# Fitting a nanobody to a bacterial four-helix bundle

The target, a bacterial four-helix bundle protein: MEIVRIVYHLTKNWPREEMYGLTAQIRRAAVSIPANLAEGVGRGGPGEIGRFAQIALGSLYELDTLLYLGVELKYVPQTEVMPVRDRLTTLAKRISSFIRYQEDRK

The starting nanobody: QVQLVESGGGLVQAGDSLRLSCAASGLTSGIVMMGWFRQAPGREREFVASITWKKGRTYGTDSVKGRFAISRDNAKNTMYLQMNSLKPEDTAVYYCAAFIPRGARLPEPYWGQGTQVTVSS

Predicted starting complex, target first:
Amino acid sequence: MEIVRIVYHLTKNWPREEMYGLTAQIRRAAVSIPANLAEGVGRGGPGEIGRFAQIALGSLYELDTLLYLGVELKYVPQTEVMPVRDRLTTLAKRISSFIRYQEDRK
Amino acid sequence: QVQLVESGGGLVQAGDSLRLSCAASGLTSGIVMMGWFRQAPGREREFVASITWKKGRTYGTDSVKGRFAISRDNAKNTMYLQMNSLKPEDTAVYYCAAFIPRGARLPEPYWGQGTQVTVSS
């Protein structure tokens, strides 16, 4: 949830025309990470947990790539994105390890 | 070895259309997003348009909105840029970029060599 809060804060002053464009896409990607992790746990079993964790990881990669565009378009400076990328790197490693753990238990 | 090969550039007159292609090969993991960037002589490279790979969601800058359409063919790992109503200011080298994760690392862009688009008045 912390990533979601940070992304909403980072994007709150982006151009209004992006409300249904890039801003919507980046916020949706951020929300999808915890939502898919929770969905996997709710369905149960290592197969479903692993599958939804992979979906969450894909959303994490999408979020990071959209942040790259935000910097490229000068909506946010790289200096403000770098701490978020550090958090995303840590989370990606945790999700990847979790996926491997679930695969080993199938 | 990820390779991106652009094609479809050329010399055209203002008002004409061109279609660029970018074929990706040598992939060891899935593409997250592909995009087109362009660089005119003496200017910084600028973003043109992007498409998320799995969902196909597109985004383009205001300068090309309504004139350029980005698309992809997942089966061929190929991205396209349909460029209509071309203007002299669209003259640039157009680069394909693909954002691909490297293991547990966050995605980084791979770049093609570029294809020249020249629009004469």

The site is largely helical. It spans target residues Tyr61 to Leu73, flanked by Glu18, Leu22 and Arg28 on one side and Arg85, Leu88 and Thr89 on the other. The binder meets it with all three CDR loops and part of its framework. Numbering is sequential along each chain and follows no antibody scheme.

All structures and outcomes here come from computation, and none from experiment. Each candidate is built on, and compared with, the baseline: the best design so far.

## 1. Tyr59 and Leu106

What happens when the binder's Tyr59 goes to Ile and Leu106 to Phe? Tyr59, in CDR2, hydrogen-bonds to target Glu18 and touches Leu22 and Leu73. Leu106, in CDR3, nestles among target Asp64, Arg85, Leu88 and Thr89.

The pair brings a predicted loss and is dropped. Ile59 touches target Leu22 and Gln25, while Phe106 leaves Arg85 and reaches Leu60 and Tyr61. The ring may fit less well than leucine, though either substitution could be responsible.

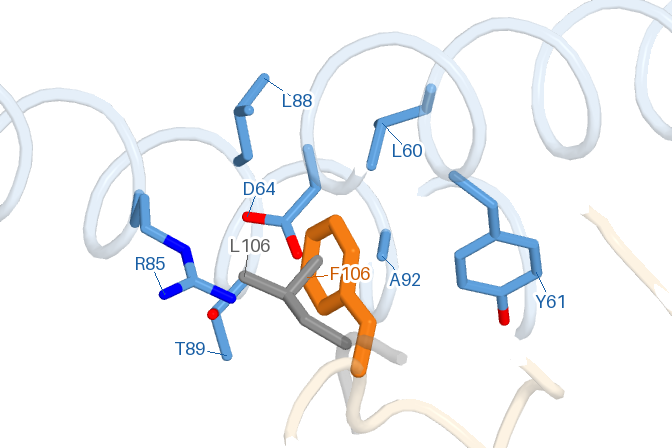
Leu106 to Phe near target Asp64, Arg85 and Leu88, with the old side chain gray, the new one orange and target residues blue. The close-ups each come from a single predicted structure, whose polar contacts are dashed; the text goes by what most predictions agree on, which may be fewer bonds.

## 2. Arg57

How does Arg57 to Gly fare? This CDR2 arginine lies against target Arg28, which is also positive.

The prediction hardly moves, and the baseline stays. Gly57 makes no lasting contact, so relief from repulsion may offset the lost packing.

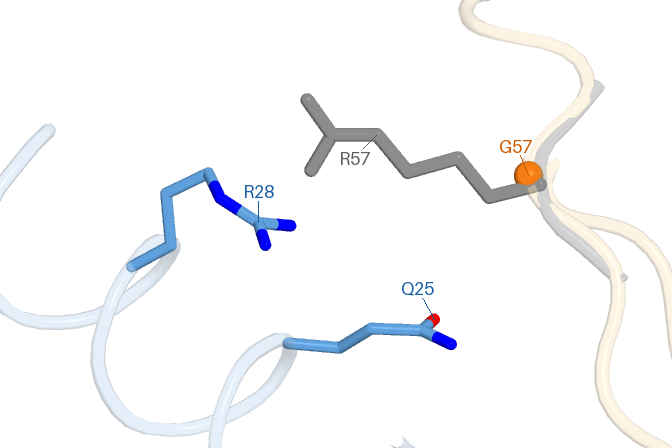
Arg57 to Gly beside target Gln25 and Arg28.

## 3. Tyr59 and Pro101

What if Tyr59 to Ile comes with Pro101 to Val? Tyr59 touches target Glu18, Leu22 and Leu73, and Pro101, in CDR3, rests on target Tyr61.

This is a predicted gain, and both substitutions enter the baseline. Ile59 settles against target Gln25, which also gains a hydrogen bond with the backbone of binder Thr58. Val101 keeps the Tyr61 contact, perhaps fitting the ring better or freeing the loop from proline's constraint.

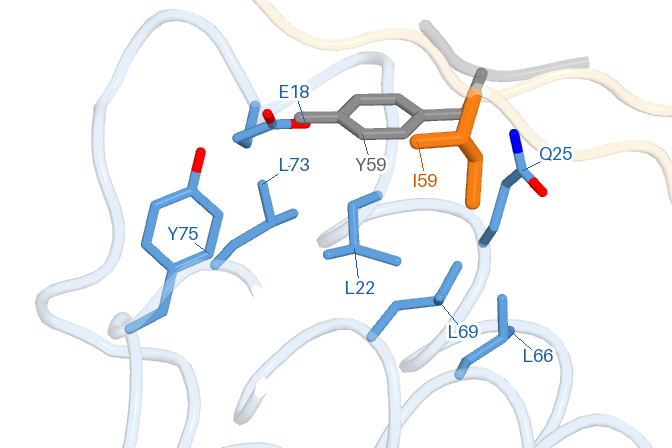
Tyr59 to Ile among target Glu18, Leu22, Gln25 and Leu73.

## 4. Arg105 and Leu106

What follows from Arg105 to Leu with Leu106 to Trp in CDR3? Arg105 only grazes target Tyr61, while Leu106 fills the pocket by target Arg85 and Leu88.

A large predicted loss rules the candidate out. The binder shifts: Leu105 takes over much of the pocket, and Trp106 moves toward target Leu67, Tyr68 and Val81. Binder Phe37 loses target Glu72. Tryptophan may be too bulky for the original fit.

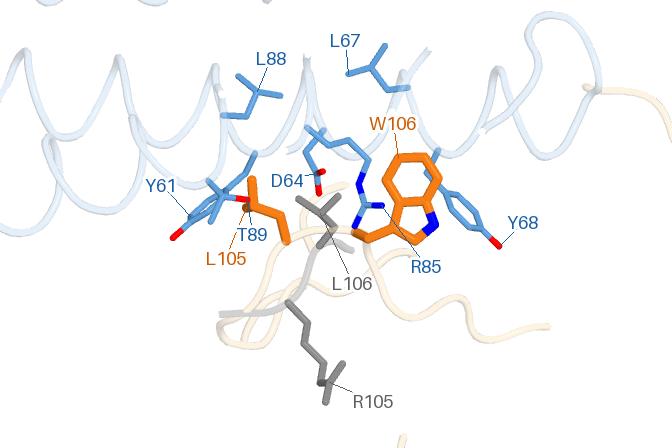
Arg105 to Leu and Leu106 to Trp near target Asp64, Tyr68 and Leu88, with the old binder laid onto the new pose.

## 5. Arg57 and Leu106

How do Arg57 to Tyr and Leu106 to Ile do together? Arg57 now touches target Gln25, close to Arg28, and Leu106 sits in its pocket.

The predicted loss is large, so neither is kept. Tyr57 still meets target Gln25, but Ile106 holds only Asp64 and Thr89, and binder Thr58 loses its hydrogen bond. Isoleucine branches nearer the backbone, which may keep it from reaching target Arg85 and Leu88.

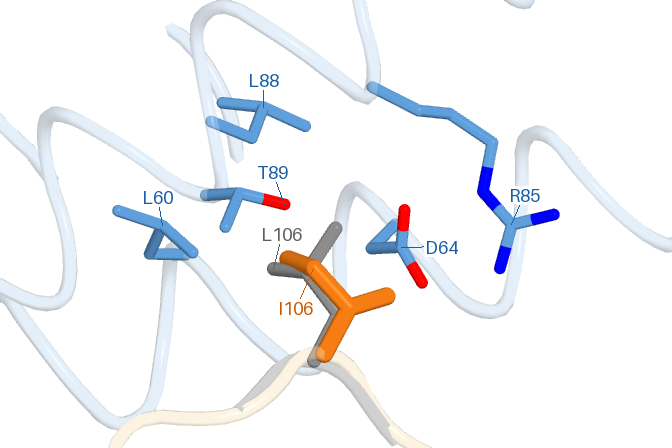
Leu106 to Ile beside target Asp64, Arg85, Leu88 and Thr89.

## 6. Val32 and Thr58

What comes of Val32 to Lys with Thr58 to Tyr? Val32, in CDR1, lies against target Tyr61 and Thr65. Thr58, in CDR2, bonds to target Gln25 through its backbone.

The baseline stands, as the candidate shows a heavy predicted loss. Lys32 keeps only target Tyr61, Tyr58 merely brushes Gln25, and binder Pro107 loses target Thr65. Both replacements are larger and may disturb a close fit.

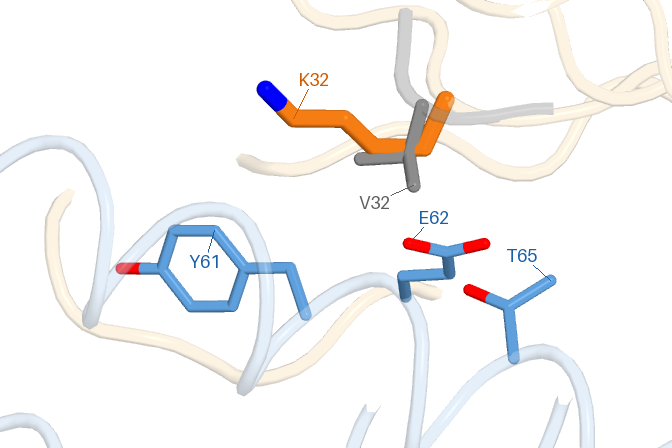
Val32 to Lys beside target Tyr61, Glu62 and Thr65.

## 7. Ser50, Ile59 and Arg105

What about Ser50 to Asp, Ile59 to Leu and Arg105 to Asn? Ser50, in CDR2, grazes target Leu69. Ile59 touches target Gln25, and Arg105 skims target Tyr61.

All three are discarded after a large predicted loss. The binder cannot be placed reliably, so contacts offer no explanation. A charge beside the hydrophobic Leu69 is one possible cost.

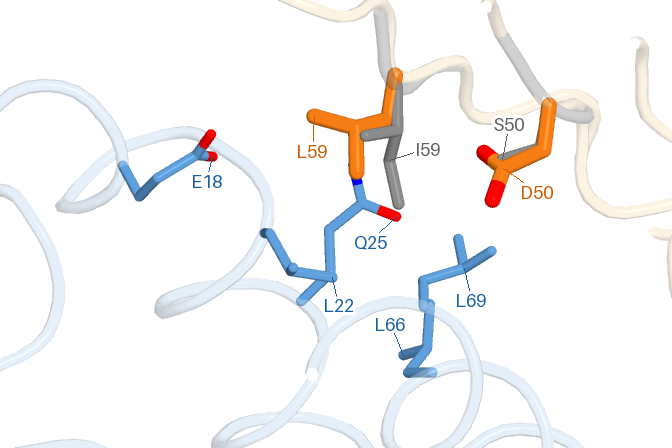
Ser50 to Asp and Ile59 to Leu near target Leu22, Gln25 and Leu69, laid onto the baseline's pose.

## 8. Ile59, Leu106 and Pro107

What is the effect of Ile59 to Val, Leu106 to Gln and Pro107 to Tyr? Ile59 meets target Gln25, Leu106 occupies its pocket, and Pro107, in CDR3, covers target Tyr61, Asp64 and Thr65.

The result is a steep predicted loss, and the baseline holds. The binding position is too uncertain to read contacts from. Replacing two snug CDR3 residues with a polar one and a bulky one may undo the loop's fit.

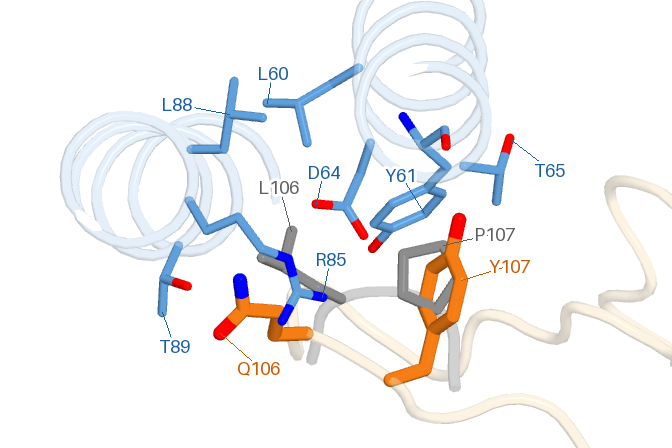
Leu106 to Gln and Pro107 to Tyr near target Tyr61, Asp64 and Leu88, laid onto the baseline's pose.

## 9. Val32, Phe99 and Pro107

Where do Val32 to Asn, Phe99 to Ser and Pro107 to Leu lead? All three original residues touch target Thr65. Val32 and Pro107 also meet target Tyr61, and Phe99, in CDR3, meets target Tyr68.

They lead to a large predicted loss and are set aside. No dependable binding position emerges. Too much nonpolar cover around target Thr65 may have changed at once.

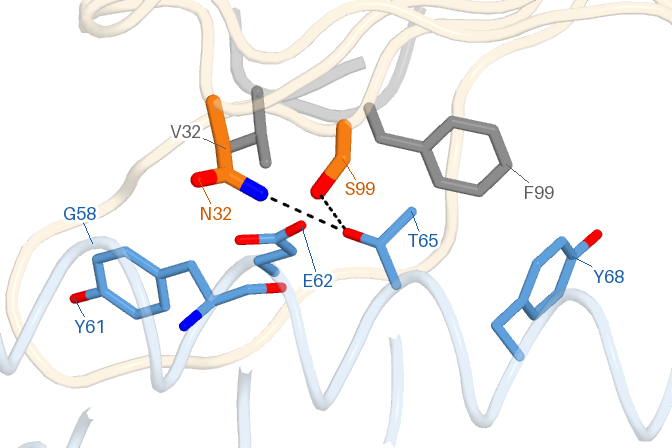
Val32 to Asn and Phe99 to Ser near target Tyr61, Thr65 and Tyr68.

## 10. Ile59

What does the reversal Ile59 to Tyr do? Ile59 currently leans on target Gln25.

There is no clear predicted change, and Ile59 stays. Tyr59 regains target Glu18, Leu22 and Leu73, while binder Thr58 loses its bond to Gln25. The two arrangements seem equivalent, which points to Val101 for candidate 3's gain and Phe106 for candidate 1's loss.

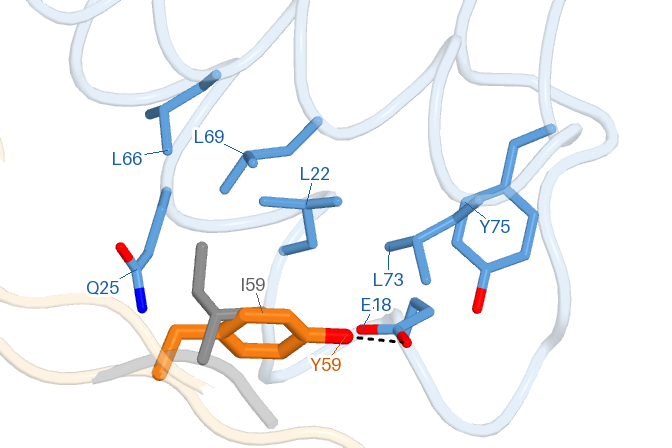
Ile59 to Tyr among target Glu18, Leu22, Gln25 and Leu73.

## 11. Val32 and Arg57

How does Val32 to Asn fare alongside Arg57 to Ser? Val32 touches target Tyr61 and Thr65, and Arg57 touches target Gln25.

A predicted loss leaves the baseline in place. Asn32 hydrogen-bonds to target Thr65 and binder Lys55 pairs with target Glu62, but binder Pro107 loses Thr65 and Ser57 scarcely reaches Gln25. Since glycine was tolerated at 57, Asn32 is the likelier cause: its bond may not replace valine's packing.

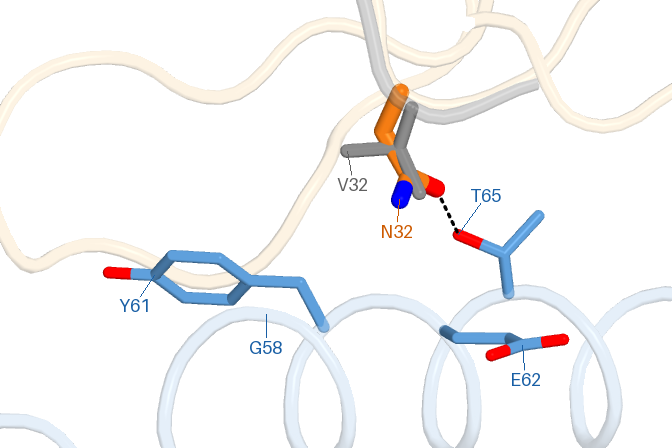
Val32 to Asn beside target Tyr61, Glu62 and Thr65.

## 12. Leu106

What does Leu106 to Asp do alone? The leucine contacts target Asp64, Arg85, Leu88 and Thr89.

It causes a large predicted loss and is rejected. Asp106 only brushes target Arg85, and binder Val32 and Pro107 lose contacts too. The pocket apparently needs nonpolar bulk despite its charged residues, and target Asp64 may repel the new carboxylate.

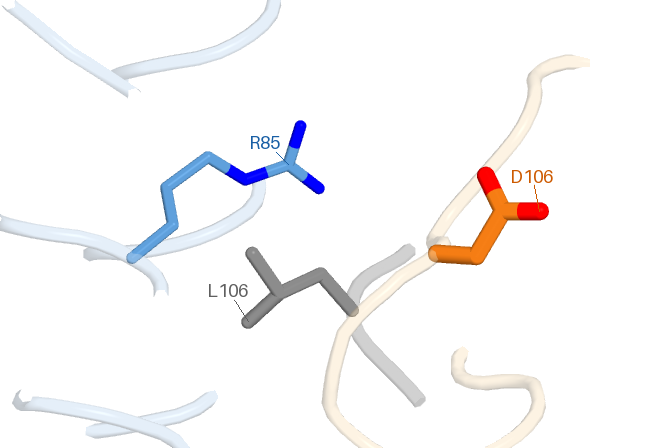
Leu106 to Asp near target Arg85, with the old binder laid onto the new pose.

## 13. Thr52, Arg57 and Pro109

What happens with Thr52 to Leu, Arg57 to Tyr and Pro109 to Ile? Thr52, in CDR2, hardly reaches target Glu62. Arg57 touches target Gln25 near Arg28, and Pro109, in CDR3, rests on target Tyr68.

Together they yield a predicted gain and become the baseline. Leu52 now lies against target Glu62, Tyr57 keeps Gln25 without a positive charge, and Ile109 keeps Tyr68. Closer packing may explain it, though no single substitution can be credited. Tyr57's presence here makes Ile106 the likelier problem in candidate 5.

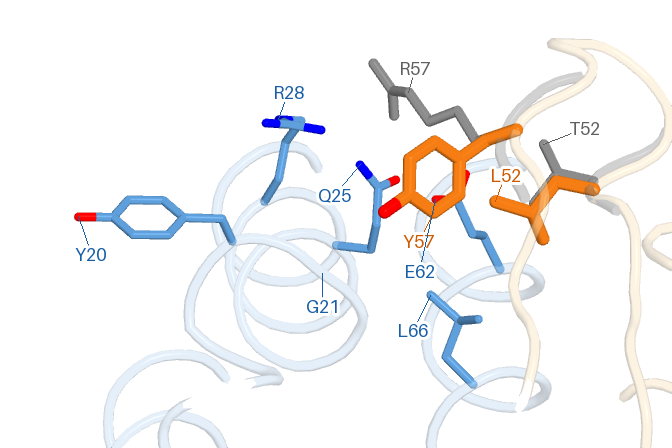
Thr52 to Leu and Arg57 to Tyr near target Gln25, Arg28 and Glu62.

## 14. Leu52

What changes with Leu52 to Ile? The leucine lies along target Glu62.

The prediction is essentially level, so Leu52 remains. Ile52 makes the same contact, suggesting that exact branching matters little here.

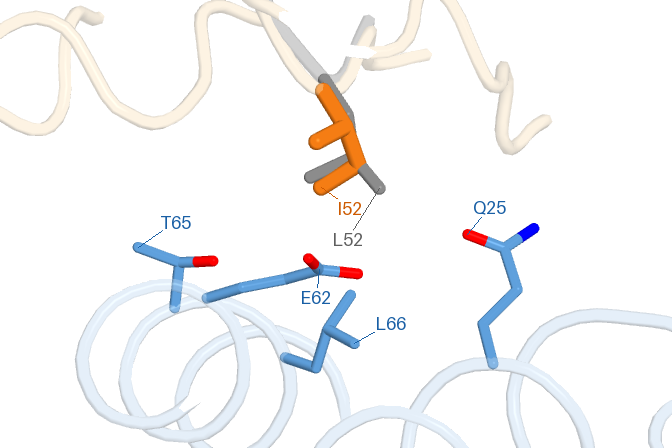
Leu52 to Ile near target Glu62 and Leu66.

## 15. Met33

How does Met33 to Arg fare? This CDR1 methionine touches target Thr65 and Leu69.

The substitution earns a predicted gain and is carried forward. Arg33 hydrogen-bonds to target Thr65 and lies against it and Leu66, although the Leu69 contact goes and binder Tyr57 leaves target Gln25. Arginine's long stem probably preserves packing while its tip adds a polar bond.

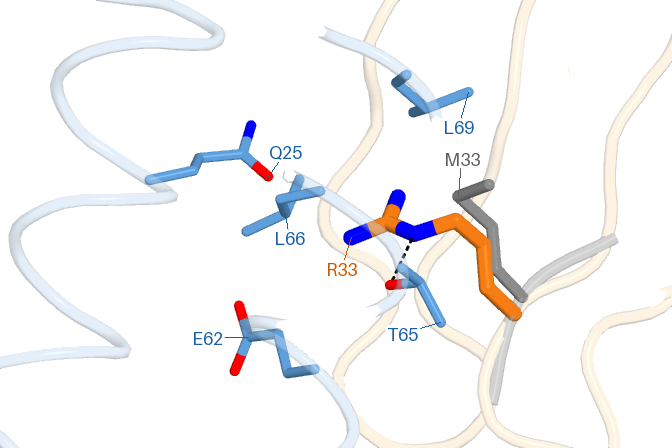
Met33 to Arg among target Glu62, Thr65, Leu66 and Leu69.

## 16. Phe99

What does Phe99 to Met bring? The ring sits against target Thr65 and Tyr68.

It brings a large predicted loss, and Phe99 is retained. Met99 touches the same residues, so the contacts do not explain the drop. A flat, rigid ring may fill this space better than a flexible chain.

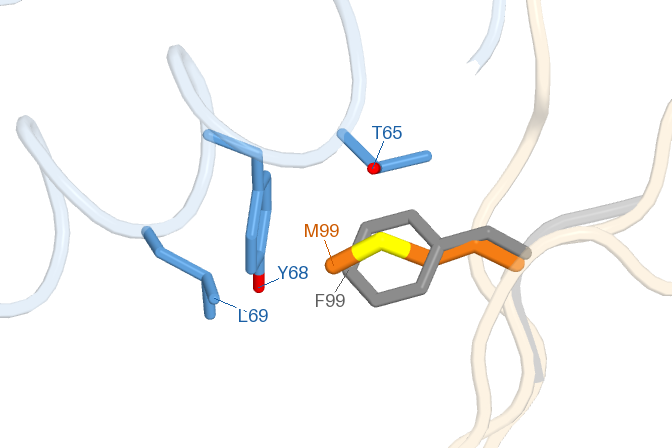
Phe99 to Met beside target Thr65, Tyr68 and Leu69.

## What this target wants

The best design is candidate 15: QVQLVESGGGLVQAGDSLRLSCAASGLTSGIVRMGWFRQAPGREREFVASILWKKGYTIGTDSVKGRFAISRDNAKNTMYLQMNSLKPEDTAVYYCAAFIVRGARLPEIYWGQGTQVTVSS

It carries Arg33, Leu52, Tyr57, Ile59, Val101 and Ile109, and shows a large predicted gain over the start, with a confidently modelled interface.

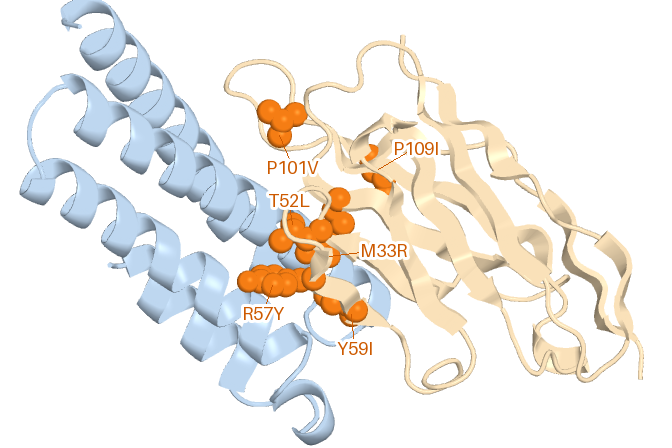
The final complex, with the target pale blue, the binder pale orange and side chains that differ from the start as orange spheres.

The predictions favor close nonpolar packing along the target helix bearing Tyr61, Thr65 and Tyr68. On the binder, that means Val32 and Val101 against Tyr61, an aromatic Phe99 against Thr65 and Tyr68, and probably Pro107, which was never changed alone. Leucine is preferred at binder position 106, in the pocket by target Arg85 and Leu88: every candidate that replaced it showed a predicted loss.

At binder position 33, the predictions favor arginine, which both packs and hydrogen-bonds at target Thr65. CDR2 allows more choice, with Leu or Ile at 52, Ile or Tyr at 59, and little dependence on the side chain at 57. The framework contacts of binder Phe37, Arg45 and Phe47, spread over target Leu69, Glu72 and Leu73, remain in the final model but were not tested by substitution.

The predictions argue against a charge or a different shape at binder position 106, against losing the ring at 99 and, less firmly, against polar side chains at 32.